The target was a GOLD domain-containing protein from diatoms (Bacillariophyta), or possibly one domain of it. Its binding site consisted mainly of β-strands and their adjoining loops.

Target sequence: MTKEEKEQADSSSASATDEATYEPSLADEEAASAAALEEKAIAQAMQSADSSYVPSPSLLASEDPEPLLTQVDGPLLSTYEASKPSVYQAKAVPVALRSKFDVPIHITAGGSVVEFEIFTDKYDIAFGVTAEREEGVTIVRESARVESHLESVTGKFLVGSVPCALVFSFDNEYSWFREKRVSYTITVTPPKINNVVKGRRLRATKALEVVKGDIAEMEERHGAVNQEKISLEDEIKQMEKDLEEKKNALQEYNEEDQFLRRMRLTRKKQVHLLEERLENGWEDEKSEC

Starting binder, an 88-residue minibinder: MSKLVPELIKLQVIEVIDENRVKLRGKDGTIYDAQDIGFMVNDPKHAIYQLRRVDSDDPNDYFSIQADIDLSKFPGNIEIEVTRFRRR

Here is the predicted structure of the unmutated complex.
Amino acid sequence: MTKEEKEQADSSSASATDEATYEPSLADEEAASAAALEEKAIAQAMQSADSSYVPSPSLLASEDPEPLLTQVDGPLLSTYEASKPSVYQAKAVPVALRSKFDVPIHITAGGSVVEFEIFTDKYDIAFGVTAEREEGVTIVRESARVESHLESVTGKFLVGSVPCALVFSFDNEYSWFREKRVSYTITVTPPKINNVVKGRRLRATKALEVVKGDIAEMEERHGAVNQEKISLEDEIKQMEKDLEEKKNALQEYNEEDQFLRRMRLTRKKQVHLLEERLENGWEDEKSEC
Amino acid sequence: MSKLVPELIKLQVIEVIDENRVKLRGKDGTIYDAQDIGFMVNDPKHAIYQLRRVDSDDPNDYFSIQADIDLSKFPGNIEIEVTRFRRR
């Protein structure tokens, strides 16, 4: 927490100052009012994000119930117990010609506020910030050459959706002749516990609405599927009956075919035997002969 | 559509070049030059290192890690397990 208004107005808390006390309570009141407004804005931003929560489609498609609940729950409250911001610093880190480096900051606490200040010694650098999540990449600050050697480059933003990998990119690829020296301070301030607890309830409410809607839709689809299933079962039964009838008809023809084949052989034999008799005579006629 | 995703890797300190540079060896035997590019103010041993393969000439063949490394214990065995951010 930084108290910039104190330096502006040369003011302090009302309890501690006895040198040149003039409206220090006014400057202190302005600083406290600005801090209260920022806190309210952060809480409202978190509430807006949590109220807009939409369960992940992949988790809704899963038969495992637990991943959706894990998403609604968010991190354990013990994750938020650090009372101080996490501060990452570097001073005059060299970035070689035609090179770059990335500073990855992993944010696990939704509602964290990220502040950055970067500068370079003598020359500009291409600077950008992205937020990477499972669902995709969000450009927080488009990479562009910045006059960071003339004036530090600052920014502040809220990270609502986690887990998130913030990548601060310091790009010197355009430079053929100038090594750059980058200094930065990146501060991550976790959300207040009260806002985290409230966010859980907002997300749970949204998830419950979606799940109940899905149940109703699934019941309707299930009914339609059962109707089609019954129709197909009836069709199959009729086809089985028709198949049996055709098999019986085929069997009758097979029996007729076998009978005709046997009779044809018999008749051919009779023709032969009759022709033989007509040509050669009867055996009992030869004994005269 | 590449993503930057966290991935756990194991590294061993095999050489300390100076206060800001070390050589690390991965589980597969790959050797990296690691440069300290930042640290946590409230826990300075928690630092950000940029790693470059010693056998690579590509200026874009690097990645960064966050690690707690107490170099005062070297040449004793220092093994770390860290998160690497990798595009897929």

All structures and outcomes here were computed, not measured, with each mutation judged by the modelled complex and its interface.

In the starting model, binder residues 37 to 41 ran alongside the target strand carrying Val87 to Gln89. The binder's fourth and fifth strands met target Ser99 to Pro104, and both ends of its chain lay near target Glu132. Each design was built on and compared with the current lead, initially this starting binder.

## Position 87

Lysine in place of Arg87 left predicted affinity about the same and was not kept. In the binder's C-terminal loop, arginine had formed a salt bridge with target Glu132, whereas lysine found no lasting partner. New packing by binder Leu4 and Pro6 may have offset the loss.

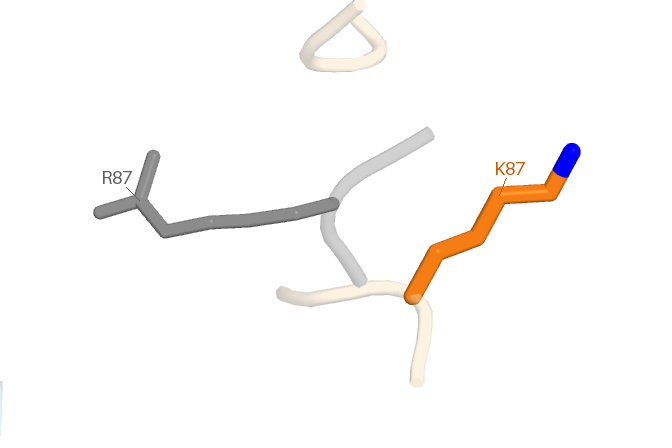
Lysine (orange) in place of Arg87 (gray), with the old binder laid onto the new pose and no target residue (blue in other close-ups) near enough to draw. The close-ups each come from a single predicted structure, whose polar contacts are dashed; the text goes by what most predictions agree on, which may be fewer bonds.

## Positions 41 and 48

With tryptophan in place of Val41 and alanine in place of Ile48, the design greatly underperformed in silico. Loop residue Val41 had hydrogen-bonded to the backbone of target Val87 and rested against Val87 and Gln89. Ile48, on the fourth strand, had grazed a largely hydrophobic patch around target Tyr88 and Val103. The variant could not be placed reliably, so crowding by tryptophan and a cavity left by alanine both remained possible causes.

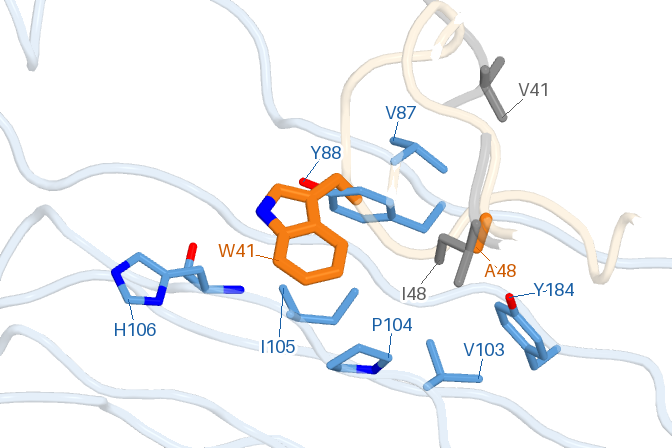
Tryptophan in place of Val41 and alanine in place of Ile48, laid onto the earlier pose near target Val87, Tyr88, Val103 and Pro104.

## Position 3

Glycine in place of Lys3 increased predicted affinity, and this design became the current lead. The lysine, in the N-terminal loop, had leaned on target Glu134. Glycine instead made a backbone-to-backbone hydrogen bond with target Arg133, and binder Pro6 gained packing against target His106. Glycine's flexibility probably let the main chain approach the target strand.

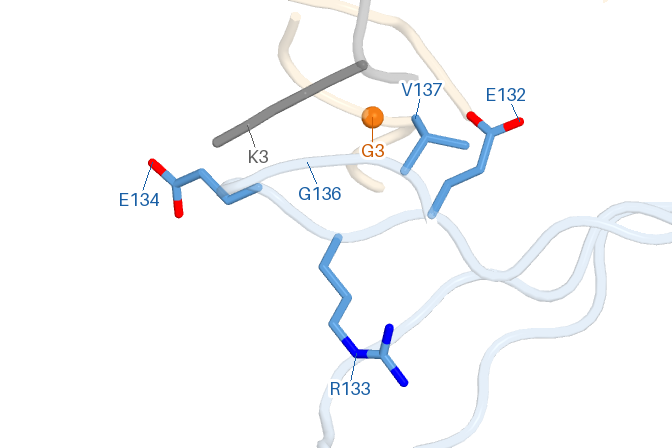
Glycine in place of Lys3, near target Glu132, Arg133 and Glu134.

## Position 48

Leucine in place of Ile48 was computed to be strongly unfavorable. Both side chains brushed target Val103 and Pro104, but leucine exchanged light contact with target Tyr88 for Tyr184, and binder Gln66 lost its hydrogen bond to the Pro104 backbone. The β-branched isoleucine may have been better at keeping its strand and neighbors in position.

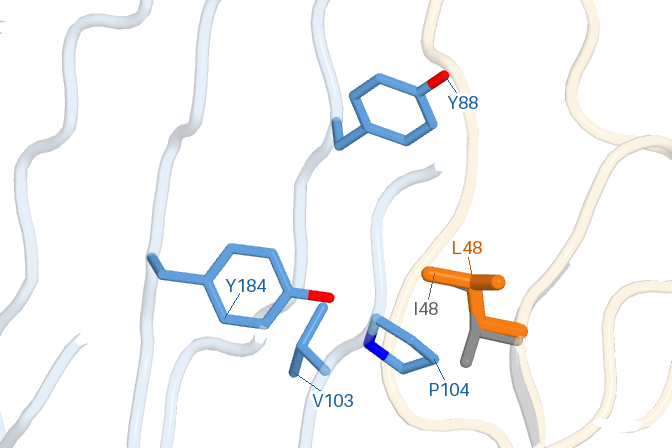
Leucine in place of Ile48, with target Tyr88, Val103, Pro104 and Tyr184.

## Position 19

Asparagine in place of Glu19 was computed to be neutral, and the current lead stood. Neither residue at this loop position held a persistent contact with the target, which probably explained why removing the charge mattered little.

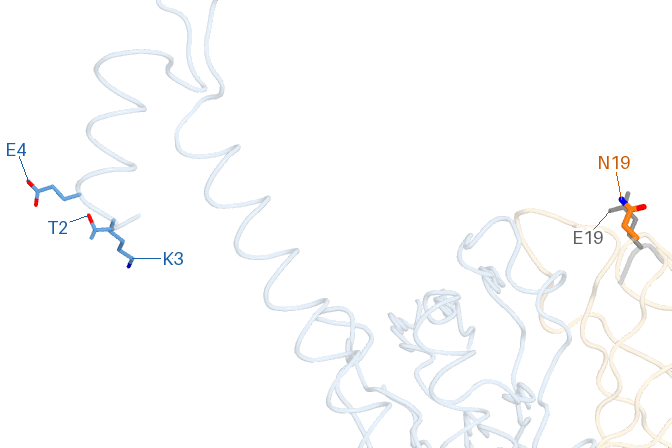
Asparagine in place of Glu19, with target Thr2, Lys3 and Glu4.

## Position 62

A design with leucine in place of Tyr62 underperformed in silico. From its loop, tyrosine had lain against target Lys100 and Asp102 and hydrogen-bonded to Asp102. Leucine only skimmed target Ser99 and Lys100, and binder Arg52 lost its bond to the Lys100 backbone. The site seemed to favor the reach of the ring and its polar hydroxyl.

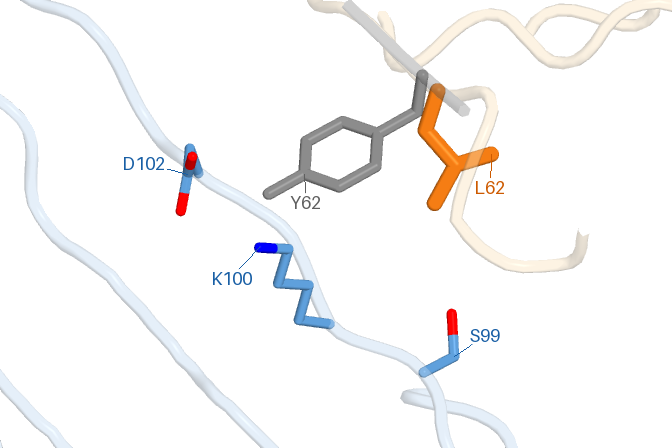
Leucine in place of Tyr62, beside target Ser99, Lys100 and Asp102.

## Positions 40 and 77

Asparagine in place of Met40, together with glycine in place of Asn77, sharply decreased predicted affinity. Met40, on the third strand, had packed against target Tyr88, while Asn77, on the sixth, had no stable target contact. The model found no dependable arrangement for the complex. Weaker hydrophobic packing or a strand loosened by glycine could have contributed, but this design did not separate them.

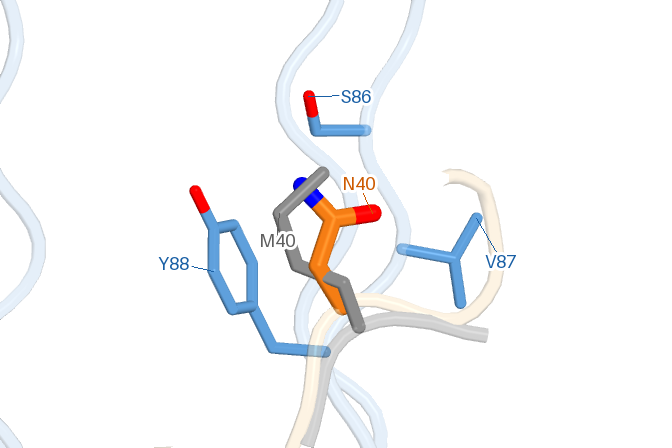
Asparagine in place of Met40, with target Ser86, Val87 and Tyr88.

## Position 20

Valine in place of Asn20 was computed to be unfavorable. This loop position made no sustained contact with the target before or after, so the contacts did not explain the result. Valine may have fitted poorly, since asparagine can adopt turn conformations that β-branched residues resist.

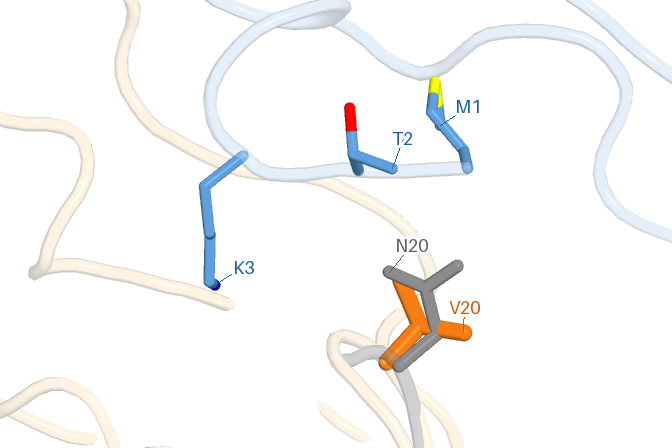
Valine in place of Asn20, with target Met1, Thr2 and Lys3.

## Positions 5 and 41

Methionine in place of Val5 and alanine in place of Val41 brought a large decrease in predicted affinity. Val5, on the first strand, had rested on target Glu134, a contact methionine gave up. Ala41 retained the backbone bond to target Val87 and the packing against Val87 and Gln89. The binder shifted, breaking the bonds from its Gly3, Leu4 and Arg87 to target Glu132 and Arg133. These losses clustered near position 5, although either mutation could have caused the shift.

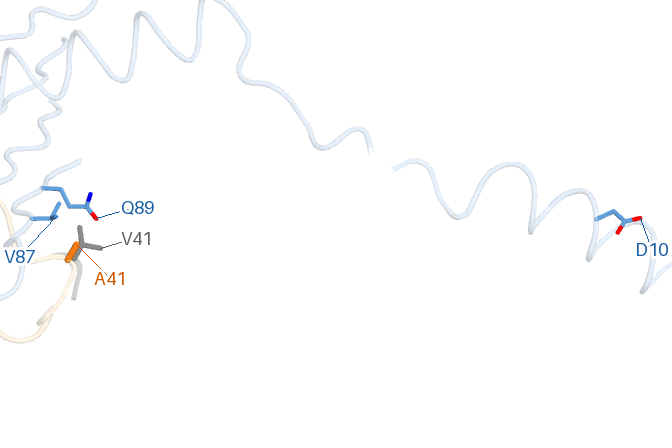
Alanine in place of Val41, near target Asp10, Val87 and Gln89.

## Positions 12 and 66

The design with glutamate in place of Gln12 and histidine in place of Gln66 outperformed the current lead in silico, and both mutations were carried forward. Position 12, on the first strand, did not engage the target in either form. On the fifth strand, histidine preserved glutamine's hydrogen bond to the backbone of target Pro104. Its ring may have presented that donor more rigidly, but the contacts showed no clear reason for the gain, and neither mutation was tested alone.

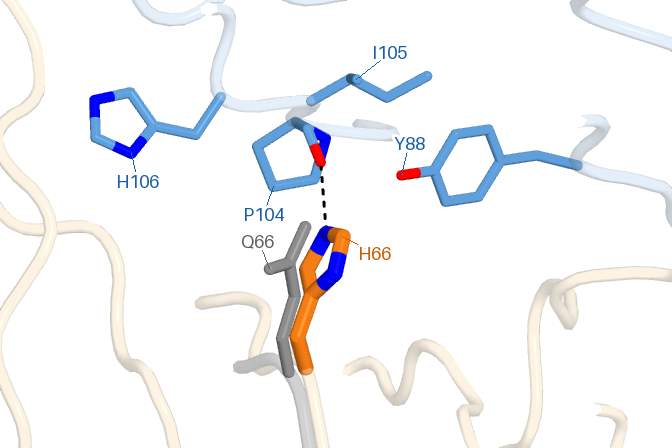
Histidine in place of Gln66, with target Tyr88, Pro104, Ile105 and His106.

## Positions 3 and 38

Threonine in place of Gly3, combined with alanine in place of Gly38, was computed to be highly unfavorable. Gly3 had bonded to the backbone of target Arg133, and Gly38, on the third strand, had sat lightly against target Gln89, Ala90 and Tyr184. No trustworthy binding pose emerged. Either position may have lacked room for a side chain or needed glycine's backbone freedom.

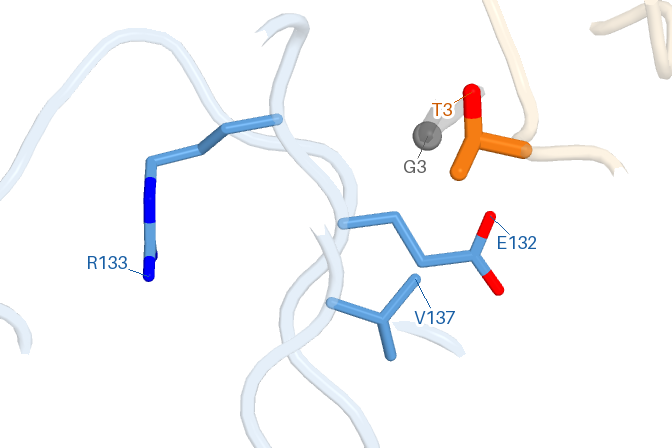
Threonine in place of Gly3, with target Glu132, Arg133 and Val137.

## Positions 39 and 85

With arginine in place of Phe39 and leucine in place of Phe85, predicted affinity was essentially unchanged, and neither mutation was kept. Arg39 maintained the third strand's backbone bond with target Gln89 but lost the ring's packing there. On the sixth strand, Phe85 had covered target Pro104, His106 and Ala165, of which leucine retained only His106. Binder Leu4 also lost its bond to target Glu132. Backbone pairing thus seemed to matter more than the side chain at position 39.

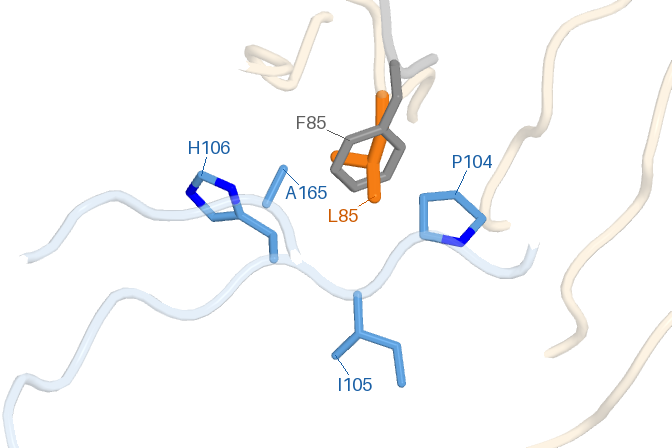
Leucine in place of Phe85, near target Pro104, Ile105, His106 and Ala165.

## Position 22

Alanine in place of Val22 performed on a par with the current lead in silico and was not adopted. Neither side chain on this second strand had a regular partner on the target. Binder Asn42 gained a hydrogen bond to the backbone of target Pro85, without evident benefit.

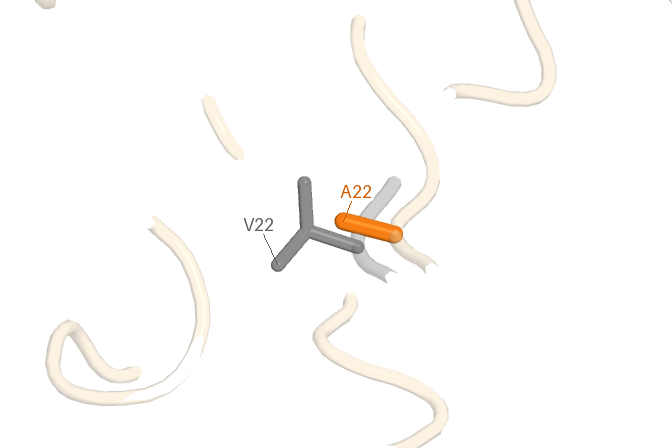
Alanine in place of Val22, with no target residue close enough to draw.

## Position 85

Leucine in place of Phe85, this time alone, was computed to be neutral, so phenylalanine stayed. Leucine again held on to target His106 while losing Pro104 and Ala165. Binder Gly3, Leu4 and Pro6 shed contacts, and binder Met40 gained one with target Ser86. A smaller hydrophobic residue appeared sufficient here, which suggested that Arg39 had also been roughly neutral in the earlier pair.

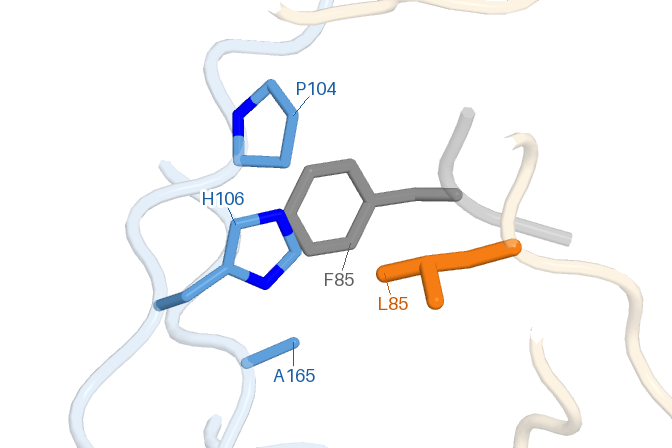
Leucine in place of Phe85, with target Pro104, His106 and Ala165.

## Positions 50 and 51

Asparagine in place of Gln50 and valine in place of Leu51 increased predicted affinity, and both entered the current lead. On the fourth strand, Asn50 stayed against target Phe101 but lacked glutamine's hydrogen bond to the backbone of target Lys100. Position 51 had no lasting target contact in either form, and binder Leu4 moved its packing from target Glu132 to Val167. That more hydrophobic contact or valine's preference for strands may have helped, though the gain could not be assigned to one mutation.

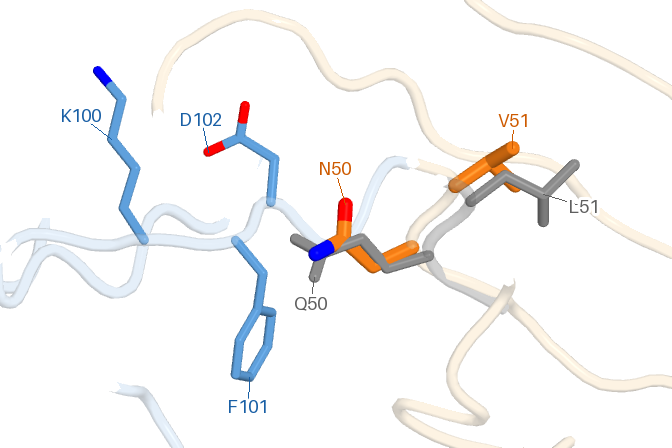
Asparagine in place of Gln50 and valine in place of Leu51, near target Lys100, Phe101 and Asp102.

## Position 40

On its own, asparagine in place of Met40 underperformed in silico. Asparagine still met target Tyr88, but a short polar amide probably suited the aromatic ring less well than flexible, nonpolar methionine. Binder Pro6 also lost its packing against target His106. The decrease was milder than when Gly77 accompanied this mutation, although the current lead had changed in between.

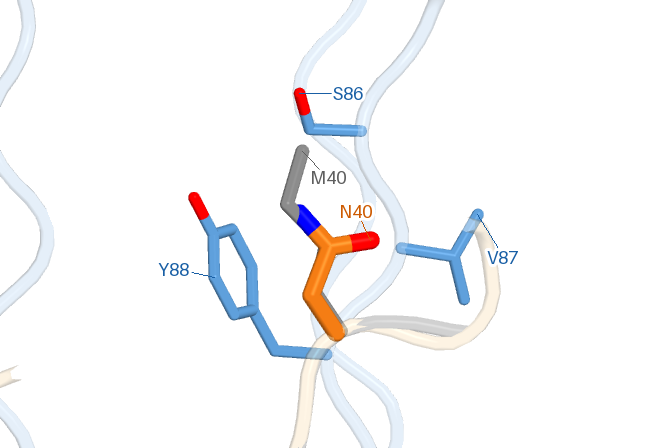
Asparagine in place of Met40, beside target Ser86, Val87 and Tyr88.

## Position 79

Threonine in place of Glu79 made no appreciable difference to predicted affinity and was left out. Neither residue at this sixth-strand position consistently touched the target, in keeping with that tolerance.

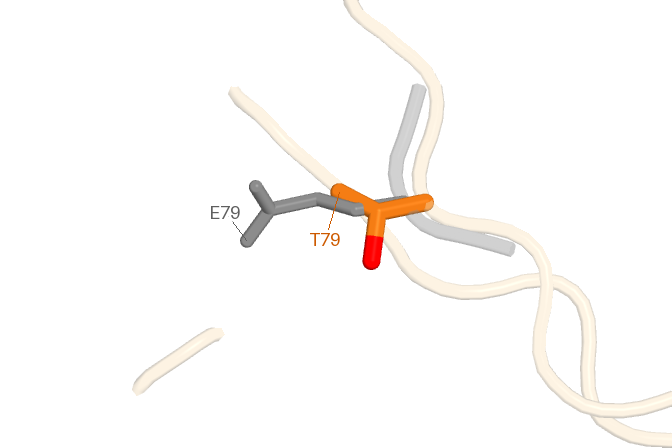
Threonine in place of Glu79, with no target residue near enough to draw.

## What the predictions favored

The best design carried glycine in place of Lys3, glutamate in place of Gln12, asparagine in place of Gln50, valine in place of Leu51 and histidine in place of Gln66. It far outperformed the starting binder in silico, and its interface was modelled with confidence.

Final sequence: MSGLVPELIKLEVIEVIDENRVKLRGKDGTIYDAQDIGFMVNDPKHAIYNVRRVDSDDPNDYFSIHADIDLSKFPGNIEIEVTRFRRR

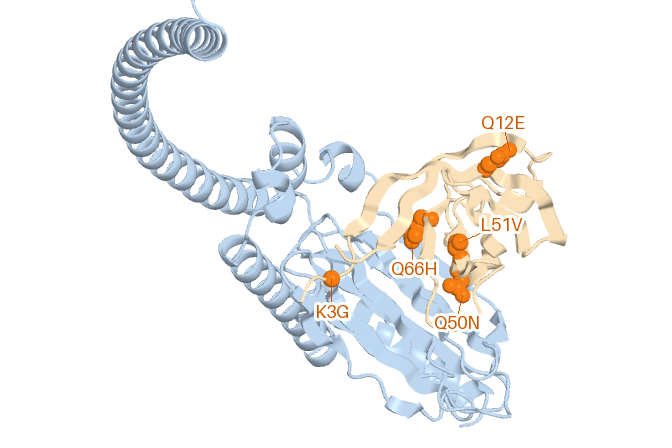
The whole final complex, with the target pale blue, the binder pale orange and side chains that differ from the start as orange spheres.

The predictions favored a binder that paired with the target's backbone, through binder positions 39 and 41 at target Gln89 and Val87, and through glycine at position 3 at target Arg133. Nonpolar side chains flanked the longer pairing: binder Ile37 against target Val93 and Phe101, and binder Met40 and Ile48 against target Tyr88. Position 39 tolerated arginine, and position 85 accepted phenylalanine or leucine over target His106.

Along target Ser99 to Pro104, the best model used hydrogen-bonding side chains at binder Arg52, Tyr62, Ser64 and His66, with Asn50 against target Phe101. Binder Asn60 bonded to target Glu173, although this position, like 37, 52 and 64, was never varied. The salt bridge from binder Arg87 appeared dispensable.

The predictions argued against leucine at binder position 48 or 62, asparagine at 40, and valine at loop position 20. On evidence from paired mutations only, they also favored keeping glycine at 38, valine at 5 and 41, and asparagine over glycine at 77.